A phenylalanine near the C-terminus of Csm2, a CRISPR system Cms protein from Enterococcus italicus, stands out on a mostly helical site: five residues of the starting nanobody gather around it. All structures and binding effects described here come from computation rather than experiment.

Target sequence: MELAKTKTGEMIDLNFARKVVEENKRVKDNRGRQEIVLFNGLTTSKLRNLLELINHVYTKVYNSDDTTLSEDVRDELEYLKVKFAYESGREPAVRTFIEKTYVDKLVDVVLKKNTKKIFLDYCKYFEALVAYAKFYRMGD

Starting nanobody: QLQLVESGGGLVQAGGSMRLSCAASGSLSGYIVGWHRQAPGKQRELVAAIFGGQTKYDDSVKGRFTISRDNTKNTVYLQMNSLKVEDTAVYYCARVGGVFSGQSYWGQGTQVTVSS

This is the structural model for those sequences.
Amino acid sequence: MELAKTKTGEMIDLNFARKVVEENKRVKDNRGRQEIVLFNGLTTSKLRNLLELINHVYTKVYNSDDTTLSEDVRDELEYLKVKFAYESGREPAVRTFIEKTYVDKLVDVVLKKNTKKIFLDYCKYFEALVAYAKFYRMGD
Amino acid sequence: QLQLVESGGGLVQAGGSMRLSCAASGSLSGYIVGWHRQAPGKQRELVAAIFGGQTKYDDSVKGRFTISRDNTKNTVYLQMNSLKVEDTAVYYCARVGGVFSGQSYWGQGTQVTVSS
Repeated sequence: MELAKTKTGEMIDLNFARKVVEENKRVKDNRGRQEIVLFNGLTTSKLRNLLELINHVYTKVYNSDDTTLSEDVRDELEYLKVKFAYESGREPAVRTFIEKTYVDKLVDVVLKKNTKKIFLDYCKYFEALVAYAKFYRMGD
Repeated sequence: QLQLVESGGGLVQAGGSMRLSCAASGSLSGYIVGWHRQAPGKQRELVAAIFGGQTKYDDSVKGRFTISRDNTKNTVYLQMNSLKVEDTAVYYCARVGGVFSGQSYWGQGTQVTVSS
């Protein structure tokens, strides 16, 4: 998986997904209880609208025999960028998540490369982020 | 349809050790796999989880329990040492659903009884 590199030259891959979630994990003392906080308060429910759209596009691409992205899929990916901007404005935790993980900017990489493979790699990256977020909060 | 089968439970004296196994009928690679337990009259609680080479434990079992996996055998283990009476429960393994893969799967459970 080679989606892109950060400004410091770090590859954005599944190992980066683990590292960025861990780097944005804090332990908060809430009335004597220790709780895990990610990205200043991110929960999976705060990502629901984004996840629904990504899952819809994933299903179309996964079921396609084409090695490139259809015009319809490309239009939905442009709309996904609009949804990232909207959710960032509405929910500070989602903005922090998007800024730290590059999930909005990586859509431009997918659109530029225009392959089924790079889109599925993007989906694997996004899925890894959500899985690590869930994993670190399990048991809370 | 993924099937998970726990084994290795039984009766053990306090201070003793026991190893639980969770055999899967399909791949566990790329998924969160966890051990949960449920004591009589209590809610099911997370004991340990493993994902991407990372492990997590409930505070009550840290230093005593170890979760591990063998992806070539589609099997996850729970090594339980220094067992206490309060560890008595039915132990369940689970494969946690992903964003695109949907549902979680649970095993039938295996009884662990720790006698004093």

Numbering is sequential along each chain, not by an antibody scheme. The binder's CDR1 and CDR2 meet that phenylalanine, target Phe135, while CDR3 lies around target Glu127. Each design is built on the best so far, called the parent sequence.

## Design 1: F51L/Q54V/V99I

Binder Phe51 starts against target Ala131, Tyr132 and Phe135, Gln54 against target Arg18 and Phe135, and Val99 against target Leu51, Glu127 and Val130. With all three changed, the predicted grip neither tightens nor loosens. Leucine keeps the phenylalanine's partners, suggesting that a ring is not essential there. Binder Val54 adds target Tyr136, but Ile32 and Leu46 lose contact with target Met138.

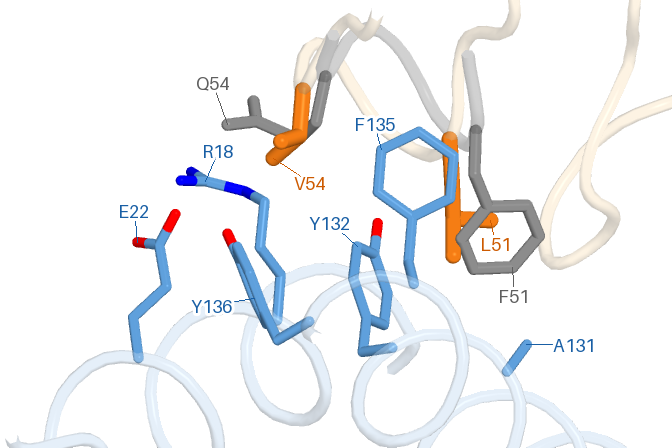
Q54V and F51L, with old side chains gray, new ones orange, and target residues including Arg18, Tyr132 and Phe135 blue. Dashes in these pictures mark polar contacts in a single prediction; the text goes by what most predictions agree on, which may be fewer bonds.

## Design 2: Q54L/V99A

Gln54, beside target Arg18 and Phe135, now becomes leucine, and Val99, on target Leu51, Glu127 and Val130, becomes alanine. Relative to the parent sequence, the pair is predicted to favor complex formation slightly, and both changes are kept. Leu54 adds target Tyr132, an aromatic neighbor that plausibly suits a nonpolar side chain. Ala99 hydrogen-bonds to target Glu127 through its backbone, and binder Phe100 gains target Leu51 and Phe126.

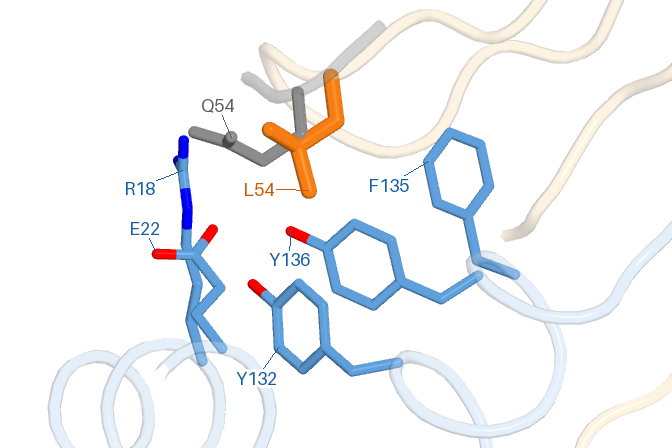
Q54L among target Arg18, Tyr132, Phe135 and Tyr136.

## Design 3: G52E/G98L

Binder Gly52 has no steady partner, and Gly98 only grazes target Glu127. Put simply, giving them side chains is expected to leave the binder sticking just as before. Leu98 rests on target Glu127, but Ala99 loses its hydrogen bond to that residue, perhaps an even trade. Glu52 merely brushes target Arg18 and Tyr132.

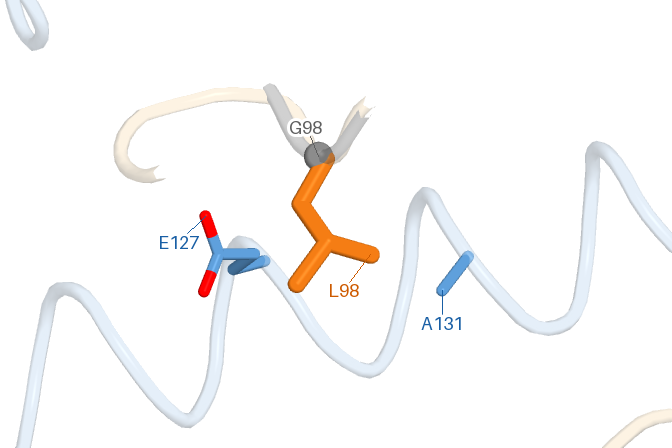
G98L beside target Glu127 and Ala131.

## Design 4: F51M/V96E/F100V

Phe51 sits by target Phe135, Val96 touches target Lys134, and Phe100 spans a broad patch including target Ile54, Tyr58 and Cys123. The variant's modelled grip is about the same. Met51 keeps the old contacts, Glu96 forms a salt bridge with target Lys134, and Val100 covers less of the patch. Binder Ile32 and Leu46 let go of target Met138, so gains and losses may cancel.

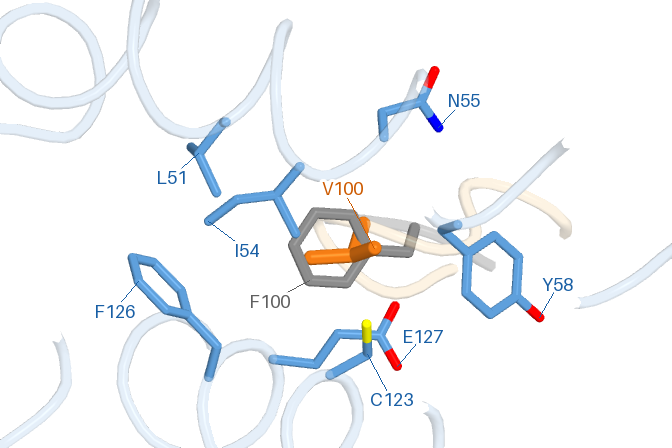
F100V with target Ile54, Asn55, Tyr58, Cys123 and Glu127.

## Design 5: G52E/G53D/G98L

The changes of design 3 return with aspartate at Gly53, another binder residue without a steady partner. This set seems to favor complex formation slightly in the prediction, and it becomes the parent sequence. Glu52 and Asp53 both form salt bridges with target Arg18, Glu52 hydrogen-bonds to target Tyr132, and Leu98 lies on target Glu127. Only G53D separates this from design 3, so the aspartate appears to tip the balance, perhaps also by settling its neighbor against the arginine.

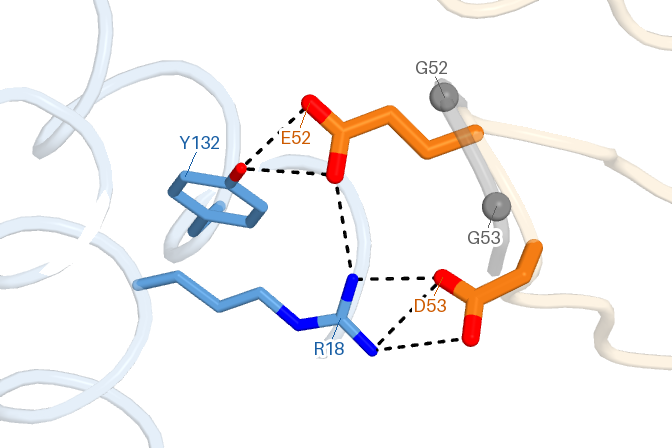
G52E and G53D with target Arg18 and Tyr132.

## Design 6: V96L/S101D

In CDR3, Val96 leans on target Lys134 and Ser101 hydrogen-bonds to target Glu127. With both replaced, the binder is predicted to stick much as before. The longer Leu96 also reaches target Met138, whereas Asp101 gives up the hydrogen bond, as expected of a carboxylate facing another.

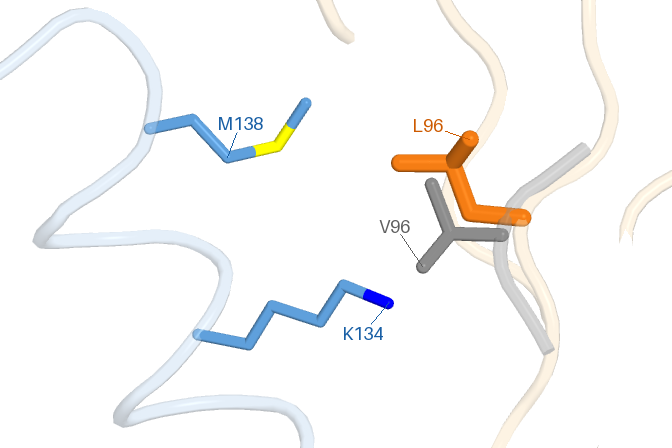
V96L with target Lys134 and Met138.

## Design 7: V96L/S101D/S104D

The same pair is joined by a change at binder Ser104, which has no lasting target contact. The computed grip is neither firmer nor weaker than that of the parent sequence. Leu96 again reaches target Met138. Asp104 only skims target Lys134 and forms no salt bridge, which may be why the extra charge adds little.

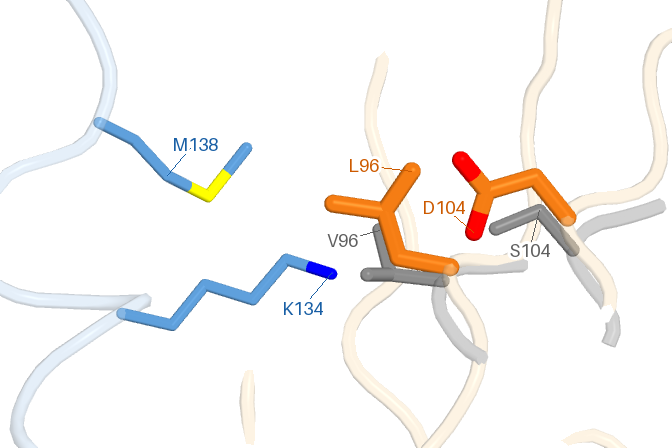
V96L and S104D near target Lys134 and Met138.

## Design 8: F51L/E52A/S101D

Phe51 lies against target Ala131, Tyr132 and Phe135, Glu52 bonds to target Arg18 and Tyr132, and Ser101 to target Glu127. Relative to the parent sequence, these changes are predicted to disfavor complex formation. The leucine keeps its predecessor's partners, but the polar bonds from binder positions 52 and 101 disappear. Their combined loss is a possible cause, though no single change is isolated.

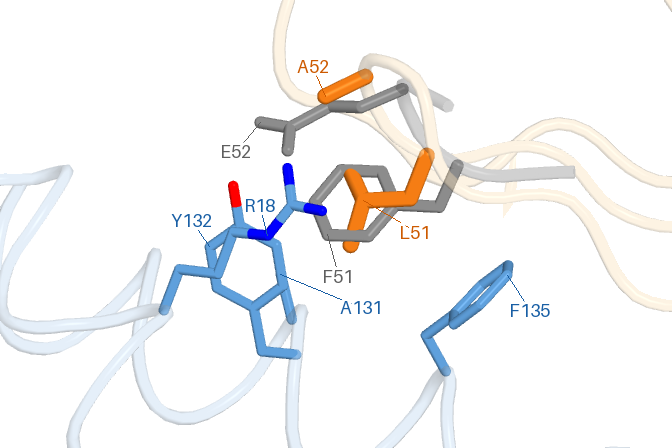
F51L and E52A with target Arg18, Ala131, Tyr132 and Phe135.

## Design 9: A49L/F51Y/T55F

Three CDR2 residues grow: Ala49, which touches target Phe135 and Met138, Phe51, which also lies on Phe135, and Thr55, which hardly reaches it. Put simply, the binder is expected to stick less tightly. The new side chains keep the same partners, but binder Ile32 loses target Met138, and Leu46 loses both target Met138 and Gly139. The extra bulk may push the target's tail away.

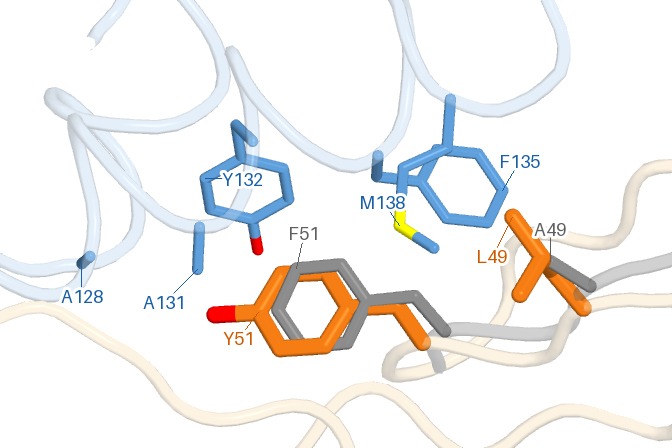
F51Y and A49L with target Ala131, Tyr132, Phe135 and Met138.

## Design 10: F51L/E52G/A99I

This design replaces Phe51 on target Phe135, Glu52 on target Arg18 and Tyr132, and Ala99, whose backbone bonds to target Glu127. The predicted grip holds about level. Gly52 makes no steady contact, while Ile99 keeps the backbone bond and nestles against target Leu51, Phe126, Glu127 and Val130. That packing may make up for the missing salt bridge.

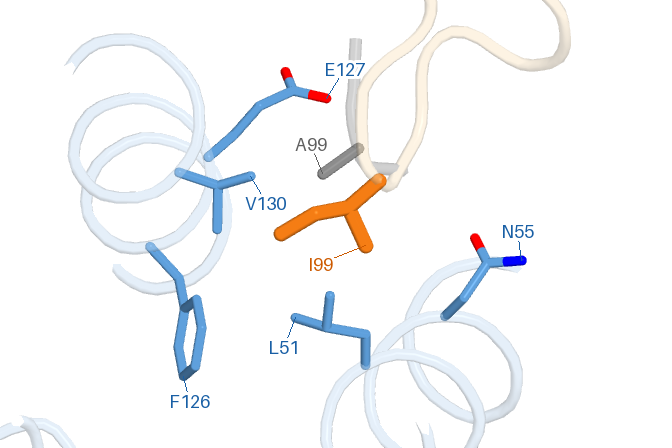
A99I among target Leu51, Phe126, Glu127 and Val130.

## Design 11: I32H/A49Y/L54Q

Binder Ile32 and Ala49 both touch target Phe135 and Met138, and Leu54 covers target Arg18, Tyr132 and Phe135. In the model, replacing them strongly disfavors complex formation. The binder can no longer be placed reliably, so new contacts cannot be read. Added bulk and polarity around target Phe135 are a plausible cause, although glutamine at binder position 54 is tolerated in the starting design.

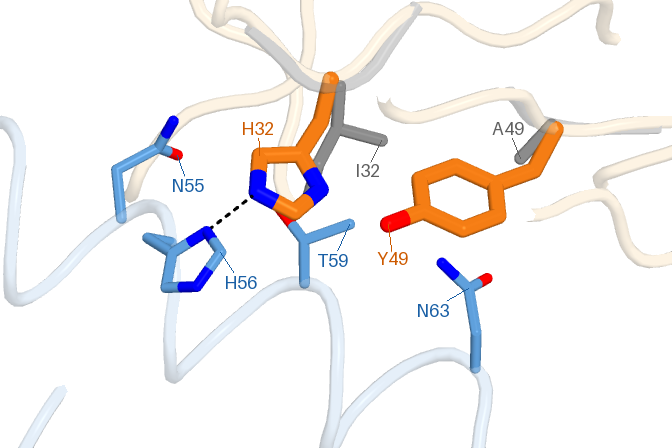
I32H and A49Y, with the old binder laid onto the new pose, near target Asn55, His56, Thr59 and Asn63.

## Design 12: E52L/V96L/S101D

Glu52, partner of target Arg18 and Tyr132, changes along with Val96 and Ser101, which meet target Lys134 and Glu127 respectively. The binder is computed to stick just as before. Leu52 loses the polar bonds but still lies against target Tyr132, Leu96 adds target Met138, and Asp101 scarcely meets target Glu127. Nonpolar contact may stand in for the lost bonds.

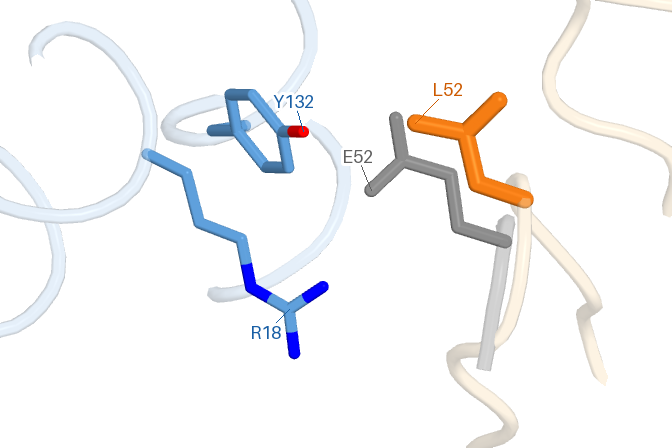
E52L beside target Arg18 and Tyr132.

## Design 13: E52L/S101Q

Leucine again replaces Glu52, while Ser101, hydrogen-bonded to target Glu127, becomes glutamine. The modelled grip neither tightens nor loosens. Leu52 stays on target Tyr132, and Gln101 does not keep the serine's bond. With no Leu96 to compensate this time, the polar bonds at binder positions 52 and 101 look dispensable, which weakens the explanation offered for design 8.

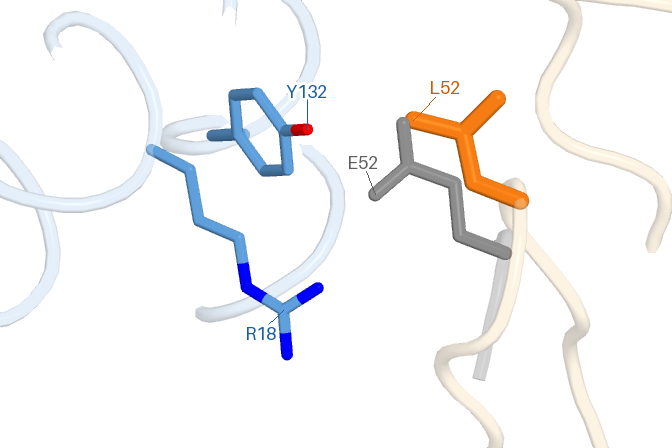
E52L in this design, with target Arg18 and Tyr132.

## Design 14: S101D/G102P/S104D

Of these three CDR3 residues, only Ser101 has a steady partner, target Glu127. Relative to the parent sequence, the set is predicted to favor complex formation, and all three changes are carried forward. The contacts do not explain the gain: Asp101 loses the hydrogen bond, and neither Pro102 nor Asp104 engages the target steadily. Both aspartates appear without benefit in design 7, so proline may help by stiffening the loop, but that design also differs at position 96.

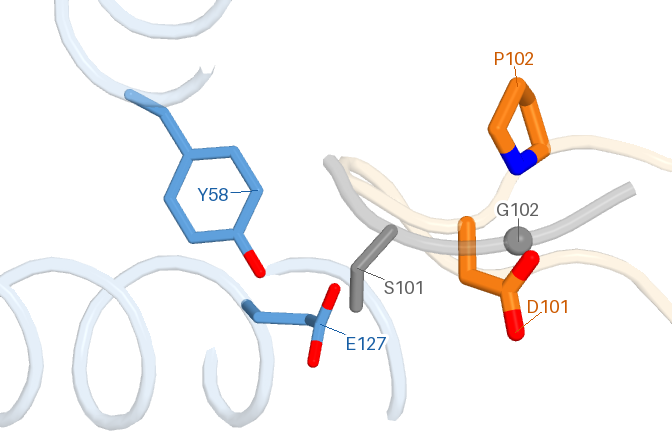
S101D and G102P with target Tyr58 and Glu127.

## Design 15: F51L/E52A/D53E

Phe51 rests on target Ala131, Tyr132 and Phe135, while Glu52 and Asp53 share target Arg18. Put simply, changing all three is expected to make the binder stick less tightly. The leucine preserves the packing, but both salt bridges vanish, and Glu53 finds no stable partner despite keeping the charge. Pairing with the arginine probably depends on side-chain length and loop shape as well.

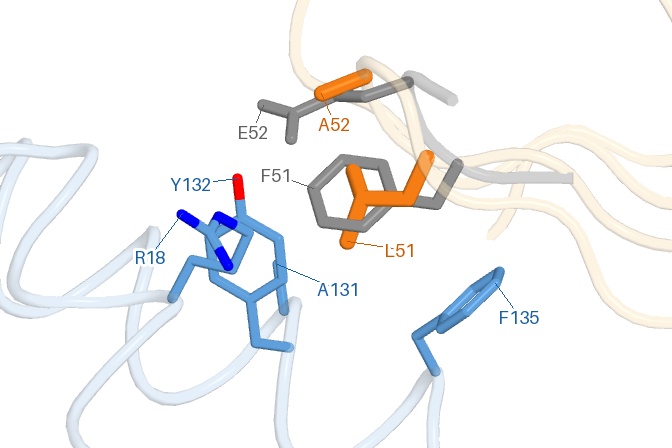
F51L and E52A near target Arg18, Tyr132 and Phe135.

## Design 16: A49W/F51V/K56Y

Binder Ala49, Phe51 and Lys56 all touch target Phe135, and the lysine also hydrogen-bonds to the target backbone at Phe135, Tyr136 and Met138. The predicted grip loosens sharply, and no trustworthy arrangement of the complex emerges. Tryptophan probably overfills the alanine's space, and tyrosine is unlikely to reproduce an amine's bonds to carbonyls at a helix end, but the causes cannot be separated.

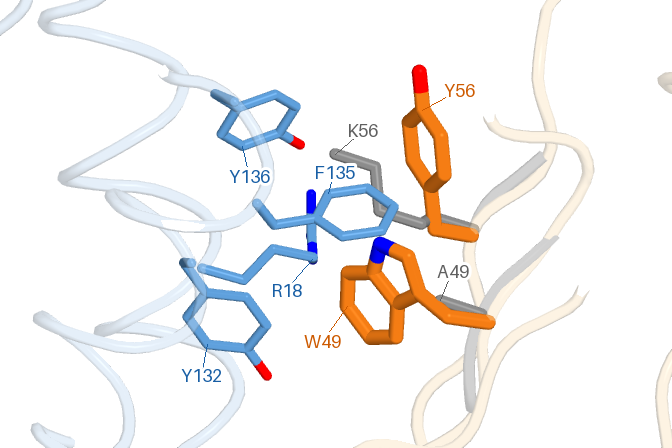
K56Y and A49W, with the old binder laid onto the new pose, near target Arg18, Tyr132, Phe135 and Tyr136.

## Design 17: A49Y/L98Y/F100R

Ala49 meets target Phe135 and Met138, Leu98 meets target Glu127, and Phe100 covers target Ile54, Asn55, Tyr58, Cys123 and Glu127. These changes are computed to disfavor complex formation heavily. Arg100 gains a salt bridge to target Glu127 and a hydrogen bond to target Tyr58, but leaves the rest of the patch. Tyr98 shifts to target Ala131 and Tyr49 bonds to the target backbone, while binder Leu46 loses the target's tail and Glu52 its salt bridge. The new polar bonds apparently cannot repay the disturbed fit.

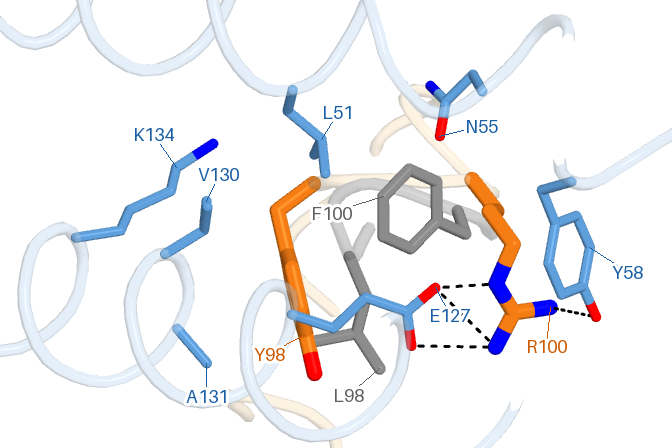
F100R and L98Y with target Asn55, Tyr58, Glu127 and Ala131.

## Design 18: F51L/E52G/L54V

Binder Phe51, Glu52 and Leu54 all touch target Tyr132, and the latter two also meet target Arg18. The variant is predicted to stick about as well as the parent sequence. The new leucine keeps the phenylalanine's contacts, and Val54 trades target Tyr132 for Tyr136. Both salt bridges to target Arg18 are gone, so their loss alone cannot explain design 15. Alongside F51L, glycine at position 52 is tolerated twice and alanine accompanies two declines, which may reflect backbone flexibility or the other changes present.

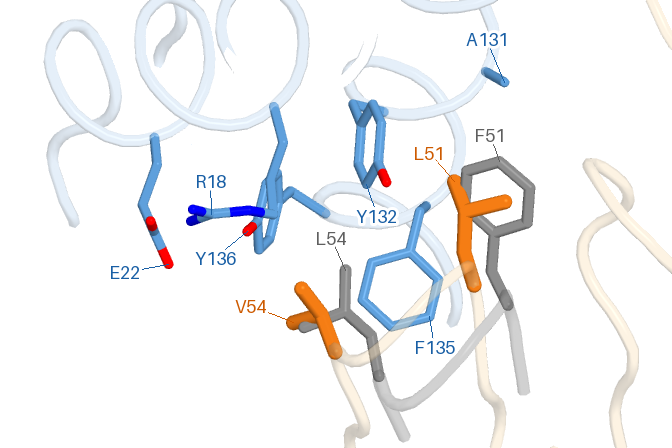
L54V and F51L with target Arg18, Tyr132, Phe135 and Tyr136.

## The resulting binder

The best overall is design 14, which carries G52E/G53D/Q54L/G98L/V99A/S101D/G102P/S104D, accumulated through designs 2, 5 and 14. It is predicted to bind far better than the starting nanobody, and its interface is modelled with confidence.

Final sequence: QLQLVESGGGLVQAGGSMRLSCAASGSLSGYIVGWHRQAPGKQRELVAAIFEDLTKYDDSVKGRFTISRDNTKNTVYLQMNSLKVEDTAVYYCARVGLAFDPQDYWGQGTQVTVSS

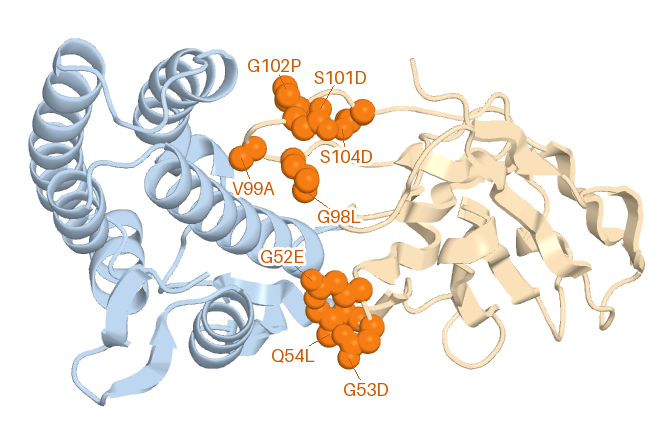
The whole final complex, with the target pale blue, the binder pale orange, and side chains that differ from the start as orange spheres.

## What this target wants

The predictions favor a nonpolar collar around target Phe135 and Met138, made by binder Ile32, Leu46, Ala49, Phe51 and Leu54, with Lys56 bonding to the target backbone. Binder position 51 also tolerates leucine or methionine, and position 54 valine. A second hydrophobic contact, binder Phe100, covers target Ile54, Tyr58 and Cys123, where valine is tolerated in one combination. Beside it, small or aliphatic residues at binder positions 98 and 99 suit the surface around target Glu127 and Val130.

Binder Glu52 and Asp53 facing target Arg18 accompany a slight predicted gain, though their salt bridges are not indispensable. Asp101, Pro102 and Asp104 are favored as a set despite making almost no contact.

The predictions argue most consistently against enlarging binder Ala49: every design that does so fares worse, although always with other changes present. They also caution against alanine at position 52 together with F51L, and against the combinations that put histidine at 32, tyrosine at 56 or arginine at 100.